Fitting a helical minibinder to ATPase P

The site on ATPase P, a protein from Gammaproteobacteria, poses a mixed chemical problem. Alanines and leucines lie among glutamines, charged side chains and exposed backbone, and a binder that covers the greasy parts must also make up for the water it strips from their polar neighbours.

The target sequence, possibly a single domain of the protein: MRFTIPGQPELDIRHVVFDYNGTIAVDGALIPGVAAQINRFAPQLTFHVITADTYGTVERALQGVACTVHVITGNRQDASKLQYVGQLGKENVLAVGNGNNDKLMLQAAALGIALIQDEGASAHALMAADVVCKSVLDVFEYFATPNRLVATLRN

The starting minibinder, 79 residues long: GIEEASKEIREELDGASEEELEKARPIFKALEDAAFNLLLKAAEEDDDAAEFYNVLMRGLKRIVMHIEYLLQEARRARQ

The two are predicted to dock like this:
């Protein structure tokens, strides 16, 4: 999905990377509407969910959702998230997060979005991001209504 | 610092020809990619080095983005 932004290079977003907790989930529960929105835009974008959950709980929560679940198992979650964004091609990634361990991927991605939802956001994540939204559903509205993102990013 | 140097480089690039921008792009892209790899290595074990490389990568990313923007504008002006 391409975004033409006056005063900035064109964005060619191919991958959308979500953190799970605090981003698409609140208190461990998937936010209503997220599954439907992922499936709506899956023909145009490749969706990824990063989680440290090795118990399979996140994978079960995302059954029937057209996304790739990437389980990280190392001690440095920030480095593991950064590595995954790099493997996808960081220039084609829109990354979404809220936590302190999201800051590296948010800065490295072509576009970083920090969310301030019921679990809050790390100040480091806010400073690393290009855009701040109050809801993950507002991120999907950028895909439905690209002019909202263009208006937010233009000088 | 790094952010100020990045800004000064971007300002100099405003005066560059399309040919100069095409030559500069792979150089700064290679530097950005090197900074990214250094950040990846540092993020595993050394938070102070990781912070330095993160700032460096951000400054280089902004330079590359600015070159891409200027090249896109030059191409649009020819159409």
């Amino acid at each position: 999905m391409r975004f033409t932004i006056p005063g900035q290079p064109e964005l060619d977003i191919r991958h959308v990377v979500f953190d799970y907790n605090g981003t698409i989930a609140v208190d461990g529960a998937l936010i209503p509407g997220v599954a439907a929105q992922i499936n709506r835009f899956a023909p145009q974008l490749t969706f990824h969910v990063i989680t440290a959950d090795t118990y399979g709980t996140v994978e079960r929560a995302l059954q029937g959702v057209a996304c790739t679940v990437h389980v990280i198992t190392g001690n440095r979650q920030d480095a593991s998230k950064l590595q995954y964004v790099g493997q996808l091609g960081k220039e084609n990634v829109l990354a979404v997060g809220n936590g302190n361990n999201d800051k590296l991927m948010l800065q490295a991605a072509a576009l970083g979005i920090a969310l301030i939802q019921d679990e809050g956001a790390s100040a480091h994540a806010l400073m690393a991001a290009d855009v701040v939204c109050k809801s993950v559903l507002d991120v999907f509205e950028y895909f439905a209504t690209p002019n909202r993102l263009v208006a937010t990013l233009r000088n | 610092g790094i952010e100020e140097a990045s800004k000064e480089i971007r300002e100099e690039l405003d005066g560059a020809s399309e040919e100069e921008l095409e030559k500069a792009r792979p150089i700064f892209k290679a530097l950005e990619d090197a900074a990214f790899n250094l950040l990846l290595k540092a993020a595993e074990e050394d938070d102070d080095a990781a912070e330095f490389y993160n700032v460096l990568m951000r400054g280089l990313k902004r330079i590359v983005m600015h070159i891409e923007y200027l090249l896109q504008e030059a191409r649009r002006a020819r159409q």

All structures and binding changes here come from a model's predictions, not from measurement.

The binder meets the target with its second and third helices and the loop between them. Each round makes one or more substitutions in the template, meaning the best design so far.

If the binder is given R76S in round 1, it is predicted to bind about as well as before. Its R76, late in helix 3, only grazes target T4, and serine makes no lasting contact, so there seems little to lose. The starting design remains the template.

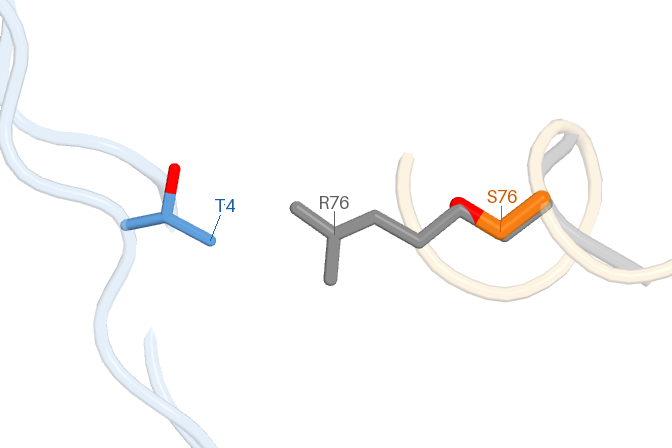
Binder R76S near target T4, with the old side chain gray, the new one orange and target residues blue. The close-ups each come from a single predicted structure, whose polar contacts are dashed; the text goes by what most predictions agree on, which may be fewer bonds.

The thing to know about E44M, in round 2, is that it strengthens the predicted interaction. On helix 2, glutamate rests against target A79, whereas methionine reaches both A79 and Q83. A flexible nonpolar chain probably suits this surface better than a carboxylate. Binder L40 also gains contact with target A79, and the salt bridge to target R76 passes from binder D47 to D46. E44M joins the template.

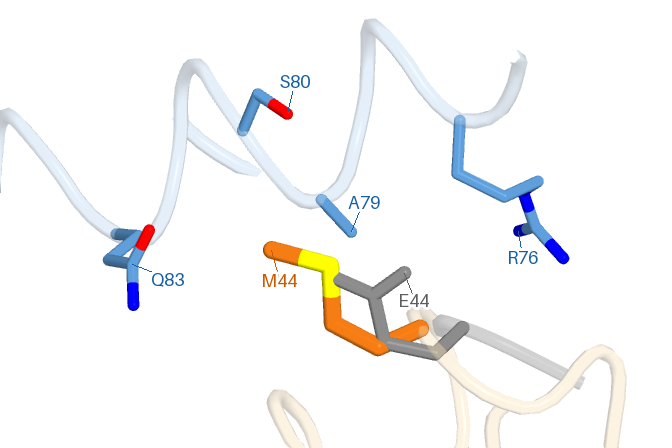
Binder E44M with target R76, A79, S80 and Q83.

Round 3's predicted binding verdict, for Y69N: steady. The helix 3 tyrosine lies across target G7, Q8 and P9. Asparagine gives up P9 but hydrogen bonds to the backbone of the other two, while binder E68 and Q72 add contacts on the same loop. The exchange appears even, and the template keeps tyrosine.

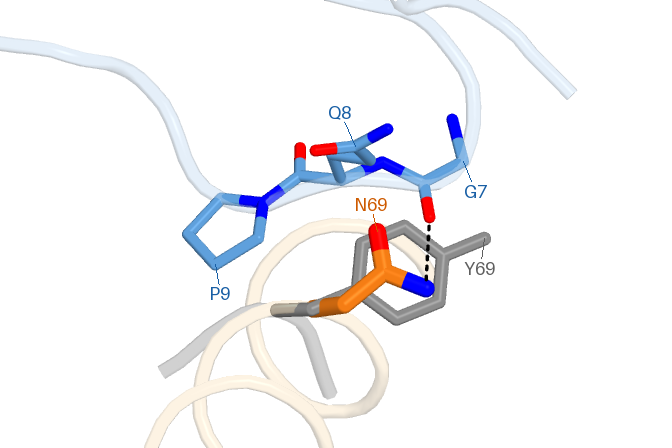
Binder Y69N with target G7, Q8 and P9.

With D46A, in round 4, the modelled interface is worse than the template's. The loop aspartate sits against target R76 and forms a salt bridge with it, while alanine hardly reaches it. Losing that charge pair is the likely cost, so D46 stays.

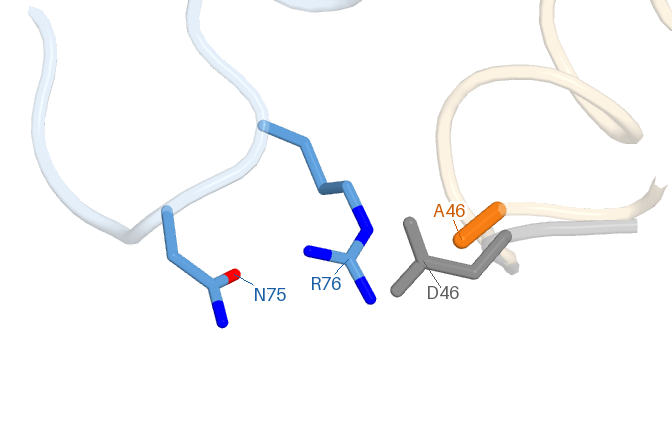
Binder D46A with target N75 and R76.

Given Y69F in round 5, the binder is expected to bind much as it did. Phenylalanine covers target G7, Q8 and P9 just as tyrosine does, suggesting that the hydroxyl adds little. The template is unchanged.

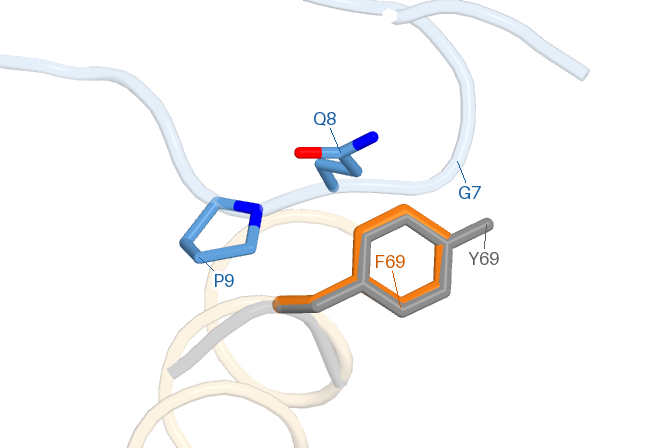
Binder Y69F with target G7, Q8 and P9.

Round 6 brings R58H, which leaves the predicted interaction essentially alone. On helix 3, histidine still leans on target Q107 but lacks arginine's hydrogen bond to it. That bond seems dispensable, though the template retains arginine.

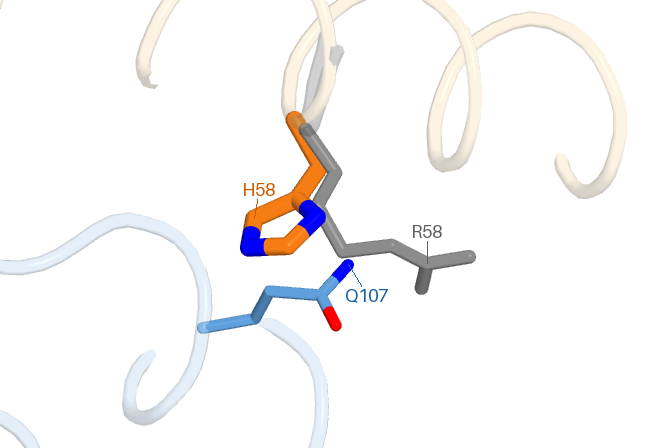
Binder R58H beside target Q107.

The computed verdict on K29L in round 7: about level. The helix 2 lysine pairs with target E91 but also sits near the positive target K90. Leucine engages neither, and binder D33 loses its bridge to K90, while binder E32 and D33 no longer crowd the negative E91. Lost attractions and relieved repulsions may cancel. K29 stays in the template.

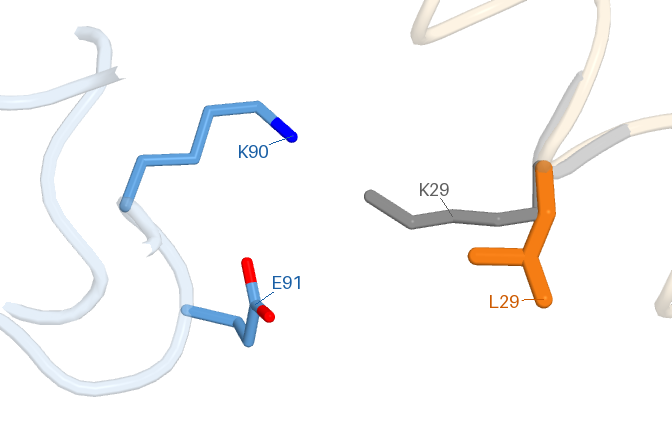
Binder K29L with target K90 and E91.

For M44Q, in round 8, the predicted interface falls below the template's. Methionine's packing against target A79 and Q83 gives way to glancing contact with R76 and A79, and the bridge to target R76 reverts from binder D46 to D47. Glutamine is uncharged and similar in length, so methionine's advantage probably lies in its nonpolar character. Methionine is kept.

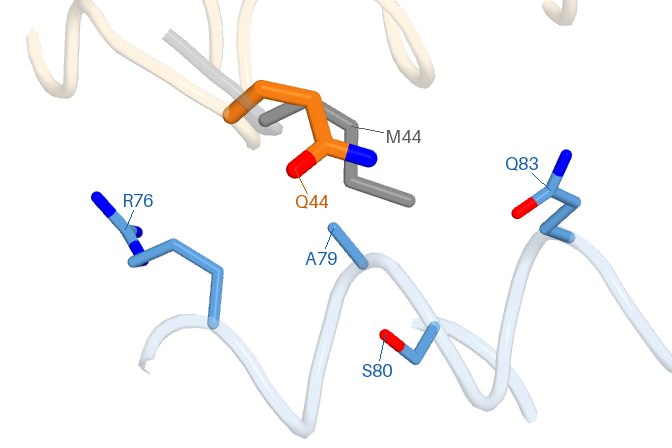
Binder M44Q with target R76, A79, S80 and Q83.

If the binder takes L40N in round 9, it is predicted to bind far worse. The helix 2 leucine nestles among target A79, L82 and Q83. With asparagine, the binder cannot be placed reliably, so there are no new contacts to read. A shorter, polar side chain plausibly fits this greasy patch poorly, and leucine stays.

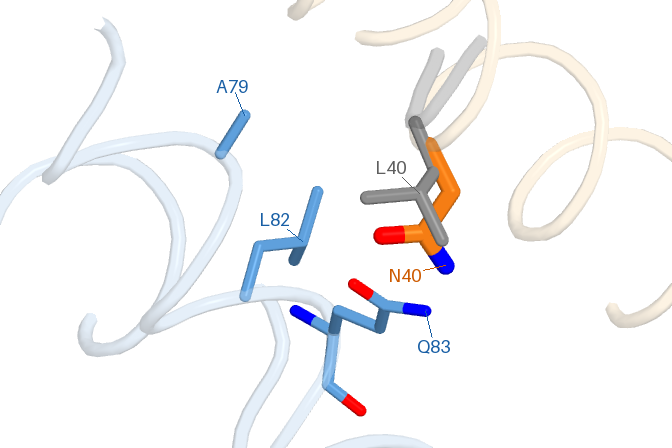
Binder L40N with target A79, L82 and Q83.

What M44E+Q72D does in round 10 is greatly weaken the predicted interaction. The restored glutamate only skims target R76 and A79, and the contacts gained in round 2 disappear. On helix 3, Q72 lies against target P9 and hydrogen bonds to the E10 backbone, but the shorter aspartate scarcely reaches either. Both substitutions may contribute, though Q72D is not tested alone. Neither is kept.

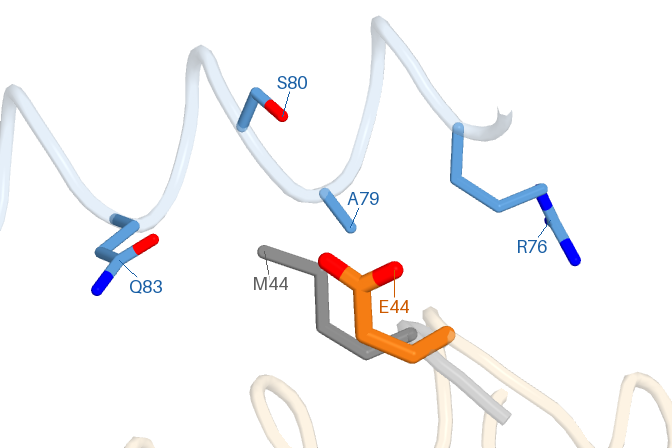
Binder M44E with target R76, A79, S80 and Q83.

Round 11's predicted verdict, for L40H+A43L on helix 2: worsened. Histidine holds on to target A79 and Q83 but loses L82. Leucine at binder position 43 preserves alanine's backbone hydrogen bond to target R76 and its contact with A79, adding packing against R76 and L104. Meanwhile binder M44 slips off target Q83, and binder D46 stops packing against target R76. A disturbed nonpolar patch may outweigh the gains, but the blame cannot be divided. The pair is dropped.

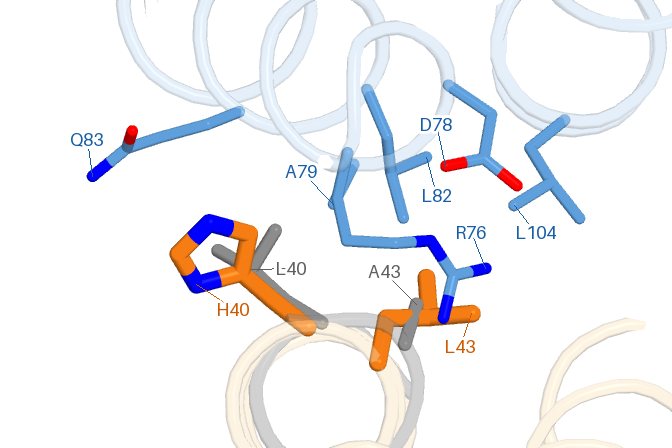
Binder L40H+A43L with target R76, D78, A79, L82, Q83 and L104.

The modelled interface for F36Y, in round 12, is about equal to the template's. Either ring on helix 2 lies against target L82, G86 and K90. Tyrosine loses target A108 and adds a hydrogen bond to the L82 backbone, apparently a fair trade. Phenylalanine remains.

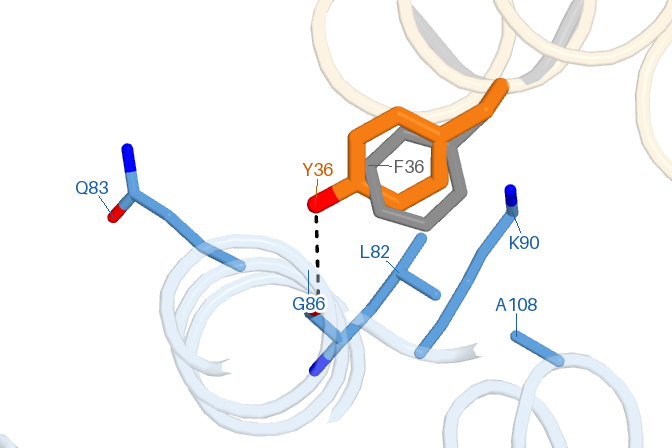
Binder F36Y with target L82, Q83, G86, K90 and A108.

Give the binder M57N+K61H, as round 13 does, and it is expected to bind far worse. On the template's helix 3, M57 covers target A108 and K61 hydrogen bonds to the backbone of target Q107 and A109. The variant yields no trustworthy arrangement of the complex. Losing either role could explain this, and neither substitution goes forward.

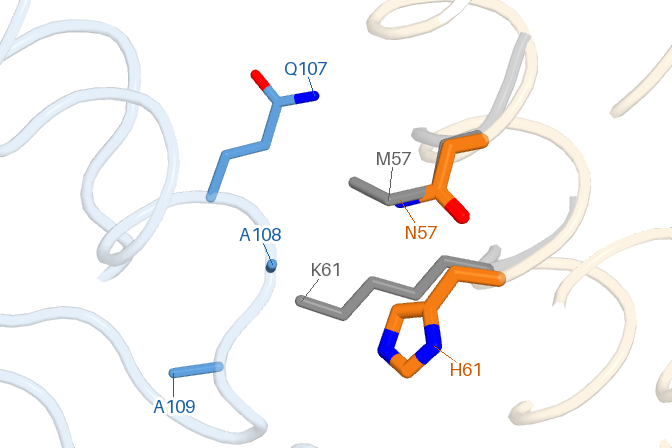
Binder M57N+K61H with target Q107, A108 and A109.

The thing to know about round 14's A50E+N54Y is that it strengthens the predicted interaction. On helix 3, A50 has no stable partner, whereas glutamate forms a salt bridge with target R76, despite the nearby negative D78. Binder N54 hydrogen bonds to target Q107; tyrosine keeps a bond to it and spreads over target K103, L104 and Q107. Binder E51 also gains a bridge to target K103, while binder D46 loses packing against target R76 but keeps its bridge. Charge pairing and broader packing could each help, and both substitutions join the template.

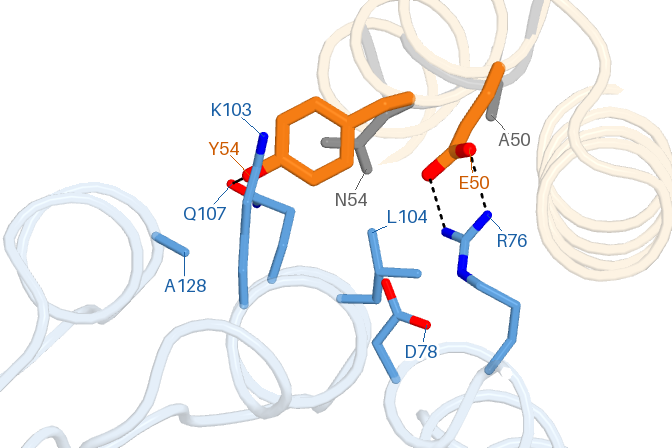
Binder A50E+N54Y with target R76, D78, K103, L104, Q107 and A128.

The computed verdict on R58F+K61H in round 15: much worse. Phenylalanine extends arginine's packing from target Q107 to A108, but histidine merely brushes A108 and loses lysine's bonds to the Q107 and A109 backbone. Binder M57 also loses contact with target Q107. K61H appears in round 13's large drop too, suggesting that lysine's reach matters, although it is never changed alone. The template stands.

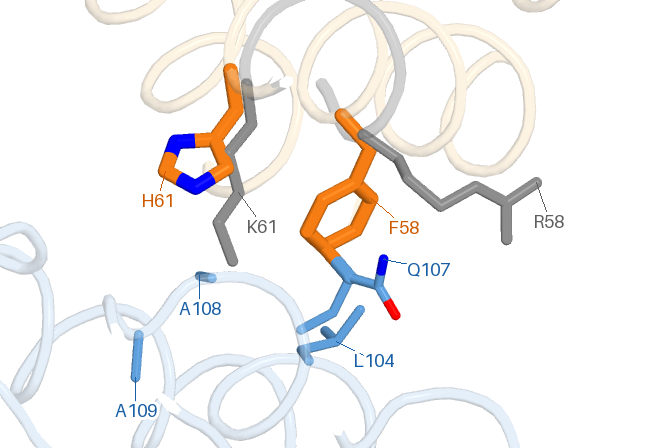
Binder R58F+K61H with target L104, Q107, A108 and A109.

With E32Q+M65E, in round 16, the predicted interface roughly matches the template's. Binder position 32, on helix 2, still rests on target K90, and position 65, on helix 3, still meets target P9. Binder K29 loses both its bridge to target E91 and its unfavorable closeness to K90, changes that may offset each other. Neither substitution is adopted.

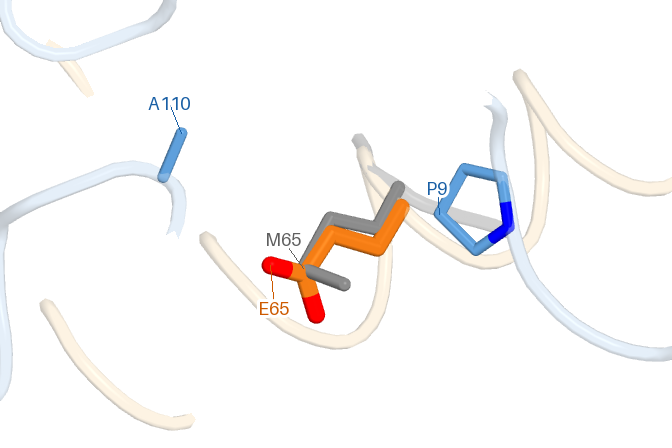
Binder M65E with target P9 and A110.

The best design overall carries E44M+A50E+N54Y. Its interface is confidently modelled, and it is predicted to bind far better than the starting design.

Its sequence: GIEEASKEIREELDGASEEELEKARPIFKALEDAAFNLLLKAAMEDDDAEEFYYVLMRGLKRIVMHIEYLLQEARRARQ

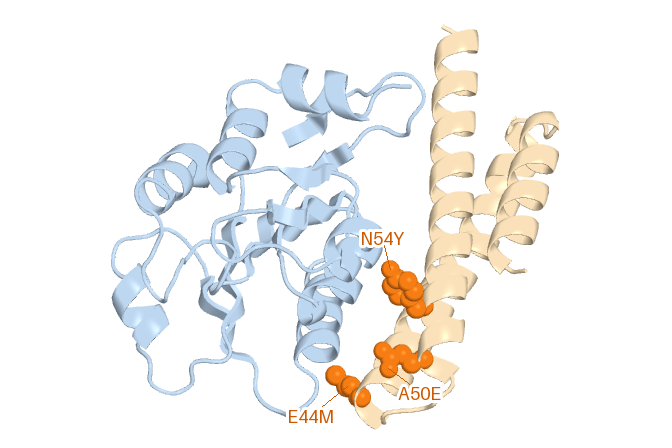
The final complex, with the target pale blue, the binder pale orange and side chains that differ from the start as orange spheres.

For this target, the predictions favor a nonpolar face on helix 2, with binder L40 and M44 covering the patch formed by target A79, L82 and Q83, and an aromatic ring alongside at position 36. They favor an acid at binder position 46 to pair with target R76. On helix 3, they favor E50 and Y54 together, the acid also reaching target R76 and the ring covering K103, L104 and Q107. Binder M57, K61 and Q72 look worth keeping, the first for nonpolar packing and the others for hydrogen bonds to target backbone, though that evidence comes from paired substitutions.

Binder positions 29, 32, 65, 69 and 76 tolerate the replacements tried, and position 58 accepts histidine. The predictions argue against polar side chains at 40 and 44, against removing the charge at 46 and, less certainly, against shortening the side chains that reach the target's backbone.